Mutating a nanobody against a bacterial peroxiredoxin

The target is a bacterial thioredoxin-dependent peroxiredoxin: MLETNTPFPDFSLPGQDGKIHTLADYAGKWLVLYFYPRDNTSGCSLEASSFAGLIKKYSAKNTEVVGISADSVASHAKFAAKLELPFTLLSDEAHTLLEKTGVWQKKKMAGNEYMGIVRSTCIVDPKGMVRAAWTKVKVDGHAEAVLEKLHELQG

The starting binder is a nanobody, numbered sequentially along its chain: QVQLVESGGGPVEAGGSLRLSCAASGRNFRDYIMAWFRQAPGKEREFLSVLIVRLNLTSIADSVKGRFTMSRDPAKITVYLQMNGLKPEDTAVYYCAARGPLPDPETGTRRMYRDWGQGTQVTVSS

Predicted starting complex, target first:
């Protein structure tokens, strides 16, 4: 569950560079983790580009941005290259982190039920604690709102 | 950071083939992501292909799938773009790009690929 003042779950997931990334790799930095349904959709492309447009501001705040979906490493590499994303996309094909965080949920489309990612974001502090969380995210203005909250949390 | 030099461009007849090369120099090449892009006059830069060096894994843009193939020479720091069935609309400057592991806070702008080659012109005549 993405709740404030709780430890963010451990993970060991490949990024689009083929390397395994863990929560411990980000120790000592702030971390914005955003969960998105699928590579290459218009909403997910806009969300990724919105964070990318702010990346220098995040970096100036000792903060890494990381995207997570159930798409493959190959899909992430293609998506990130096409949009020239300056951050890591983690591949969680087995849904392990997606389930631990509670963002993997039952959804409906055209009367059909399926499992999928609810668009979500959290801020994790340098000690691995969740400090802010958003669920059912609307993309417009979101990356800016996250940056503003990060500034508030850093005091 | 790597230095990139493209070669293999030039004029070609429609239906023909070309093989572009990108010679890279730098350390820890296996941690890099390599890509090919192109830019036609008056158009935005277009992604063509990506290679995850660590995994020896490639992906190709849908627009050129079945005609273009990306590969590498494992003995050299060289990547290739094999282009078959060339059409006049493939006329463009073709660019090789590279970047190291993310994140890179010093260059964390919209430029994921810090290192770009000079480009090589491909001109497809009818």
């Amino acid at each position: 569950m993405l709740e404030t003042n709780t430890p963010f779950p451990d993970f060991s997931l490949p990024g689009q560079d083929g390397k395994i990334h863990t929560l411990a790799d980000y120790a000592g930095k702030w971390l914005v983790l955003y969960f998105y349904p699928r590579d290459n959709t218009s909403g997910c492309s806009l969300e990724a580009s919105s964070f990318a447009g702010l990346i220098k501001k995040y970096s100036a705040k000792n903060t890494e941005v990381v995207g997570i979906s159930a798409d493959s490493v190959a899909s992430h590499a293609k998506f990130a290259a096409k949009l020239e994303l300056p951050f890591t996309l983690l591949s969680d094909e087995a849904h392990t982190l997606l389930e631990k965080t509670g963002v993997w949920q039952k959804k409906k489309m055209a009367g059909n039920e399926y499992m999928g990612i609810v668009r979500s974001t959290c801020i994790v502090d340098p000690k691995g604690m969740v400090r802010a969380a958003w669920t059912k995210v609307k993309v417009d203005g979101h990356a800016e709102a996250v940056l503003e909250k990060l500034h508030e949390l850093q005091g | 950071q790597v230095q990139l030099v493209e070669s293999g461009g030039g004029p070609v007849e429609a239906g023909g083939s070309l093989r572009l090369s990108c010679a890279a120099s730098g350390r820890n090449f296996r941690d890099y992501i390599m890509a090919w892009f192109r830019q036609a006059p008056g158009k935005e830069r277009e992604f063509l292909s990506v290679l995850i060096v660590r995994l020896n894994l490639t992906s190709i843009a849908d627009s050129v799938k079945g005609r273009f193939t990306m590969s590498r020479d494992p003995a050299k720091i060289t990547v290739y773009l094999q282009m078959n069935g060339l059409k006049p609309e493939d006329t463009a400057v073709y660019y090789c790009a590279a970047r190291g592991p993310l994140p890179d806070p010093e260059t964390g702008t919209r430029r994921m690929y810090r290192d770009w080659g000079q480009g090589t012109q491909v001109t497809v005549s009818s």

All structures and effects on binding described here are computed predictions, not laboratory measurements.

The first mutant is I52K+R110L. Binder I52, in CDR2, rests against target D17, V73 and A77, while R110, in CDR3, has no steady partner. Once these mutations are made, the binder is predicted to bind far more loosely. No reliable bound arrangement emerges. A charge beside nonpolar target V73 and A77 may be costly, but the two mutations cannot be judged separately.

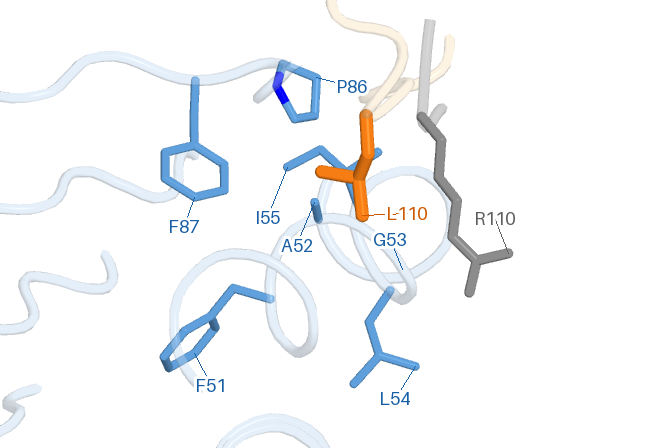
R110L is overlaid on the parent's pose near target I55, P86 and F87, with the old side chain gray, the new one orange and target residues blue. Only one of the repeated predictions is pictured each time, with dashes for its possible hydrogen bonds; a bond that most other predictions lack is treated as absent in the text.

I33N+I52L+M112Y alters all three binding loops. Besides I52, it replaces I33 in CDR1, which touches target Q16 and D17, and M112 in CDR3, which lies along target E84, L85 and P86. After these mutations, the binder shows a large loss in predicted affinity relative to the parent sequence. Its placement becomes uncertain. Reshaping three contacting side chains plausibly spoils the fit, though none can be singled out.

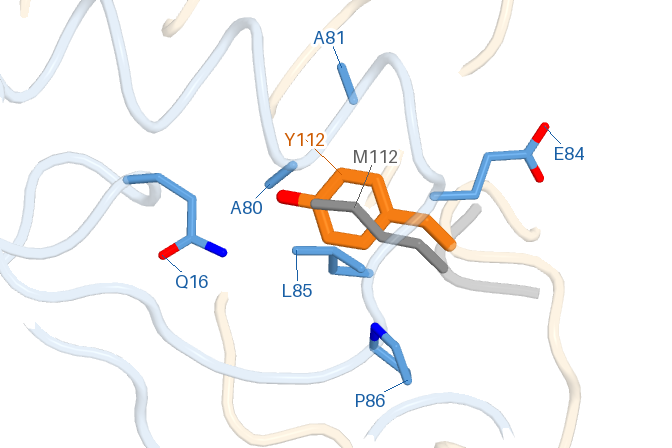
M112Y is shown with target Q16, E84, L85 and P86.

I33Y changes only the binder isoleucine that meets target Q16 and D17. Modelled binding deteriorates sharply versus the parent sequence, and no dependable complex forms. The likely reading is that this site accommodates a compact, branched side chain but lacks room for an aromatic ring.

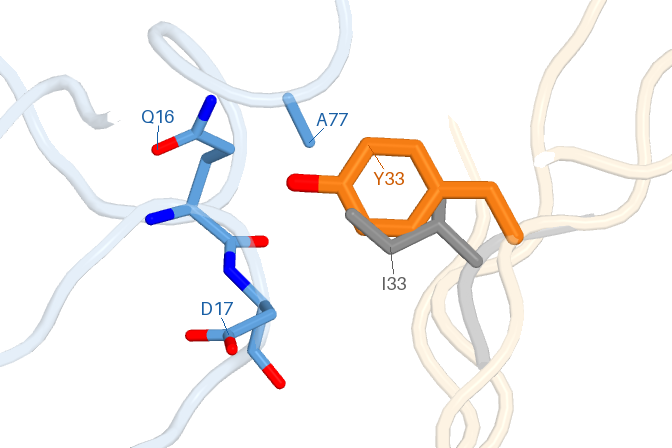
I33Y is shown with target Q16, D17 and A77.

I52D+S59L changes two CDR2 residues: I52, against target D17, V73 and A77, and binder S59, against target K78. Owing to this pair, the complex is predicted to weaken greatly, leaving no trustworthy contacts to inspect. The new aspartate may repel target D17, although the bulkier leucine could also be responsible.

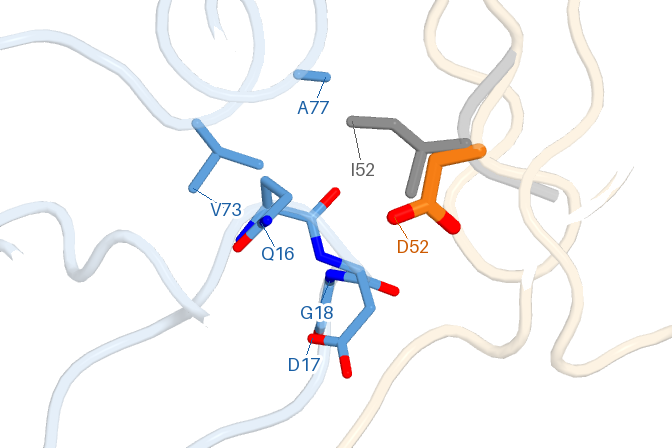
I52D is overlaid on the parent's pose near target D17, V73 and A77.

P105I replaces a CDR3 proline that has no lasting contact with the target. This mutant is predicted to bind less strongly than the parent sequence. The isoleucine grazes target K29, and binder L102 gains a backbone hydrogen bond to target D17. These gains do not explain the loss; perhaps proline's rigidity helps shape the loop.

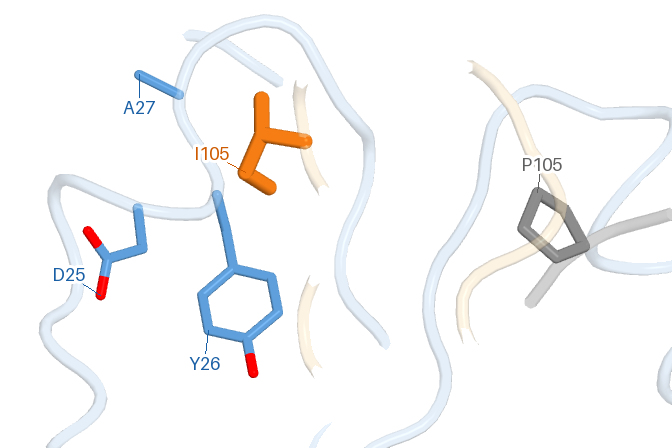
P105I is shown near target D25, Y26 and A27, with the parent overlaid on the new pose.

G108F puts an aromatic ring on a CDR3 glycine that makes no steady target contact. The mutant is computed to be a weaker binder than the parent sequence. F108 lies against target S59 and E64 and hydrogen bonds appear elsewhere, but binder I52 loses target V73. That loss, or the loss of glycine's backbone freedom, may outweigh the added contacts.

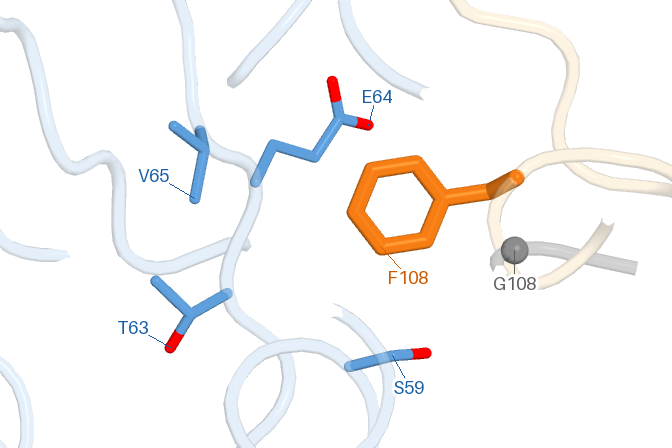
G108F is shown near target S59 and E64, with the parent overlaid on the new pose.

G108F+R110K combines the same ring with a lysine, at two CDR3 positions that do not engage the target in the parent sequence. With both in place, the binder is expected to bind more loosely. F108 again meets target S59, while K110 sits near target K56. Those like charges may repel, but G108F is already unfavorable alone. The starting design remains the parent sequence.

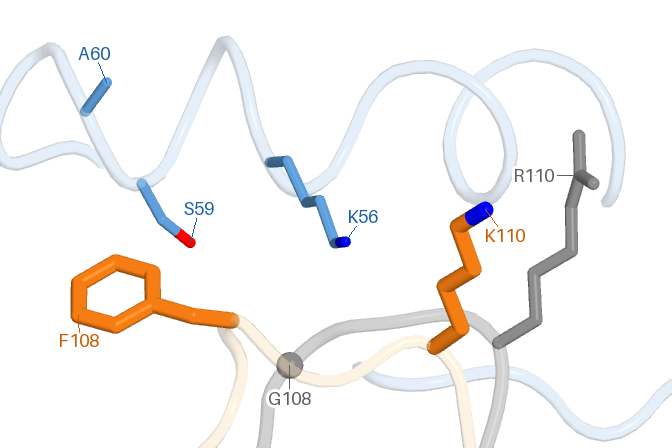
G108F+R110K is shown near target K56, S59 and A60, with the parent overlaid on the new pose.

P101I+T109V places branched, nonpolar side chains at two other CDR3 positions without steady partners. After these mutations, the binder shows a gain in predicted affinity, and the mutant becomes the parent sequence. The pose shifts: V109 settles against target N62 and E64, and I101 brushes target Q16, D17, F87 and T88. Binder R110 gains a backbone hydrogen bond to target E64, though it nears the like charge of target K29, and binder R114 forms a salt bridge with target E84. Some packing on target A81 and E84 is lost. The benefit probably comes from reseating CDR3 as a whole, and neither mutation can claim it alone.

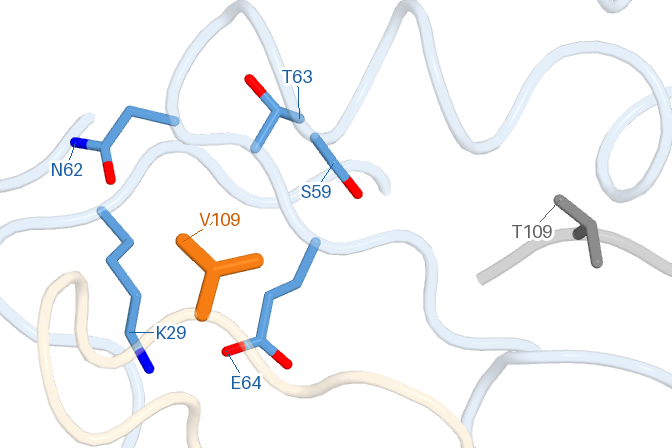
T109V is shown near target K29, N62 and E64, with the previous parent overlaid on the new pose.

I33Q+V50W+V109Y replaces binder I33, on target Q16 and D17; V50 of CDR2, on target A77 and K78; and V109, on target N62 and E64. Owing to these mutations, the modelled complex weakens greatly. The binder has no convincing placement. Large rings may crowd sites that fit valine, and the polar glutamine may also contribute.

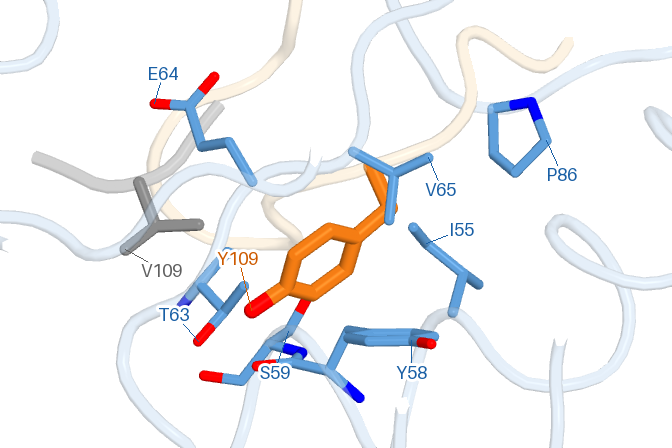
V109Y is overlaid on the parent's pose near target Y58, S59 and E64.

I101V trims one carbon from the CDR3 isoleucine that lightly touches target Q16, D17, F87 and T88. The mutant is predicted to bind less strongly than the parent sequence. Valine keeps no steady contact, although binder M112 picks up target F87. Isoleucine's extra reach seems to matter even where contact is light.

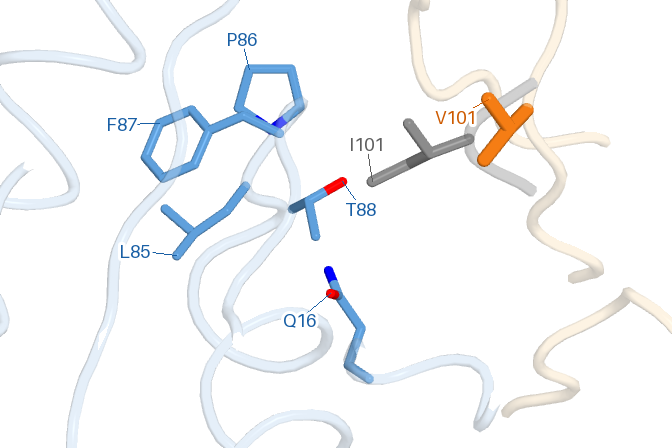
I101V is shown with target Q16, F87 and T88.

G100R replaces the neighboring CDR3 glycine, which has no stable target partner. The mutant is computed to be a stronger binder than the parent sequence and takes its place. Arginine makes no steady target contact either, but binder I101 now packs against target Q16. The effect is probably indirect, perhaps through a less flexible backbone that positions the isoleucine.

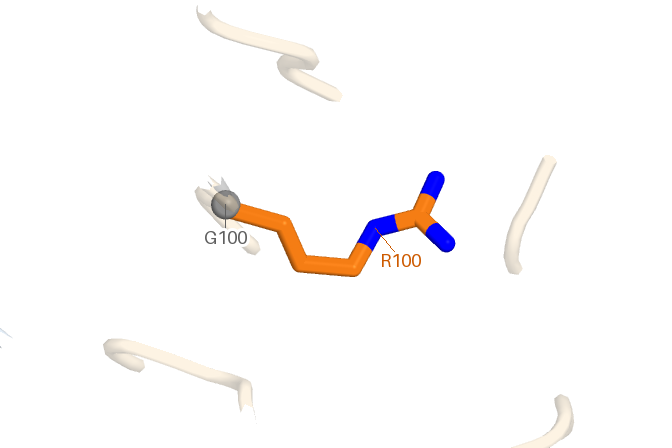
G100R is shown with no target residue near enough to draw.

R54Y+R110Y replaces two binder arginines that sit near target lysines. R54, in CDR2, leans on target G18 and K19. R110, near target K29, now touches target H21 and Y26 and holds target E64 through packing, a salt bridge and a backbone hydrogen bond. Once both become tyrosine, the binder is predicted to bind far more loosely. No credible pose remains. Losing the arginines' contacts, including the salt bridge, may cost more than any relief of repulsion returns.

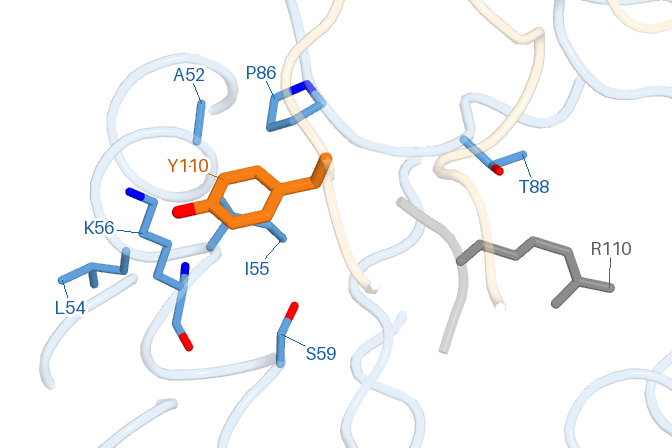
R110Y is overlaid on the parent's pose near target I55, K56 and S59.

Y113K changes a CDR3 tyrosine that originally touched target A81 but no longer has a steady partner. After this mutation, predicted affinity is about level with the parent sequence, which is retained. The lysine also finds no partner. Binder R114 gains packing on target E84, while V109 loses target K29 and R110 loses target H21 and Y26, changes that may roughly cancel.

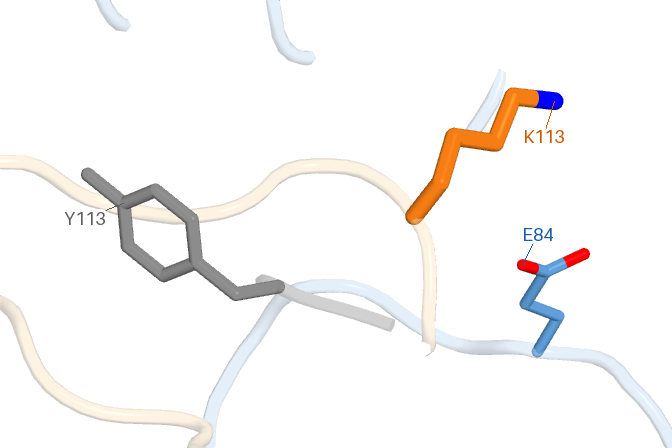
Y113K is shown near target E84, with the parent overlaid on the new pose.

T58A+L102E+Y113K joins that lysine to mutations at T58 in CDR2, which like Y113 lacks steady contact, and L102 in CDR3, which skims target K19. Modelled binding improves over the parent sequence, and all three mutations are carried forward. None of the new residues holds the target directly. Binder M112 gains packing on target Q16 and a backbone-to-backbone hydrogen bond with target P86, while some contacts lapse, including that of I101 with target Q16. A loop adjustment, or distant attraction between E102 and target K19, could be responsible. Since Y113K alone changes little, the gain probably needs at least one of the other two.

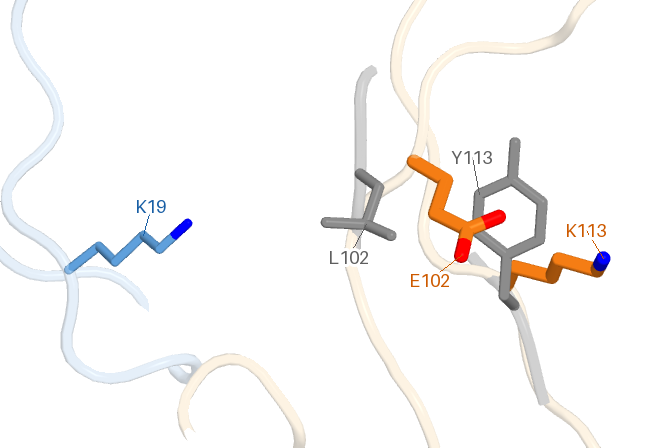
L102E+Y113K is shown with target K19.

T107N replaces a CDR3 threonine that rests on target S59. With this mutation, the predicted complex stays about as strong as before, and the parent sequence stands. Asparagine hydrogen-bonds to the backbone of target S59, and binder R110 to that of target D25. Such bonds may yield little because they replace bonds to water.

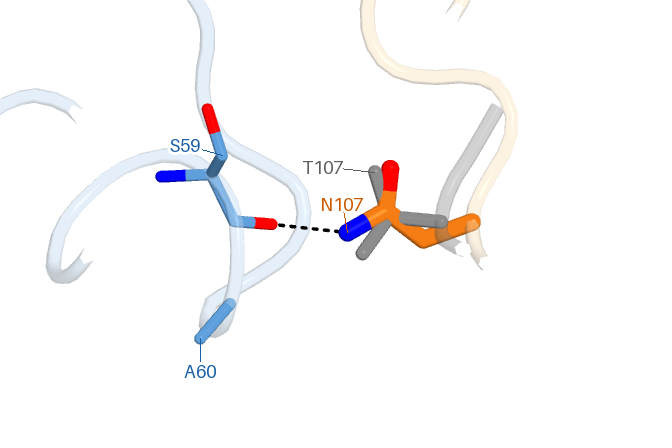
T107N is shown with target S59 and A60.

L57V+R111K+M112W changes L57 in CDR2, which lies on target A74, and two CDR3 residues. R111 grazes target I55, K56, S59 and P86, and M112 holds target Q16 and P86. The mutant is expected to bind about as strongly as the parent sequence and is not kept. Tryptophan preserves methionine's contacts, reaches target F87 and hydrogen-bonds to target T88. The shorter V57 only skims target A74, and K111 remains peripheral, so gains and losses may offset each other.

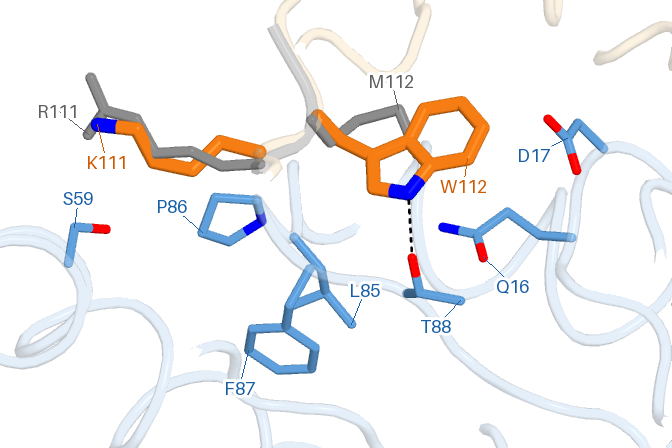
R111K+M112W is shown with target Q16, S59, P86, F87 and T88.

The best design carries T58A+G100R+P101I+L102E+T109V+Y113K. It has a confidently modelled interface and is predicted to bind far better than the starting nanobody.

Its sequence is: QVQLVESGGGPVEAGGSLRLSCAASGRNFRDYIMAWFRQAPGKEREFLSVLIVRLNLASIADSVKGRFTMSRDPAKITVYLQMNGLKPEDTAVYYCAARRIEPDPETGVRRMKRDWGQGTQVTVSS

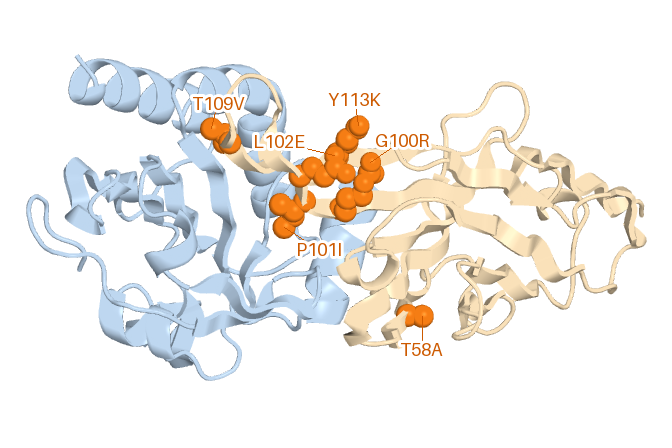
The whole final complex is shown with the target pale blue, the binder pale orange and side chains that differ from the start as orange spheres.

Against this target, the predictions favor keeping compact, nonpolar side chains at binder I33, V50 and I52, which together cover target Q16, D17 and the helix face from V73 to A81. The binder's framework shares that helix, with F47 against target K78, A81 and K82, and both the I60 backbone and acidic D62 holding target K78. Binder D31 pairs with target K19. These last four binder positions are untested by mutation.

In CDR3, the predictions favor isoleucine over valine at 101, a small branched residue at 109 against target N62 and E64, and arginine over glycine at 100. Basic R110 and R114 pair with target E64 and E84, R99 bonds to the target backbone at A80 and L85, and M112 lies along target P86, where tryptophan also appears to fit. Residues without direct contacts matter too, probably by shaping the loop.

The predictions disfavor tyrosine at binder position 33, isoleucine in place of P105 and phenylalanine in place of G108. Less certainly, because the evidence comes from combined mutations, they also disfavor a charge at 52, large rings at 50 and 109, and exchanging R54 and R110 for tyrosine.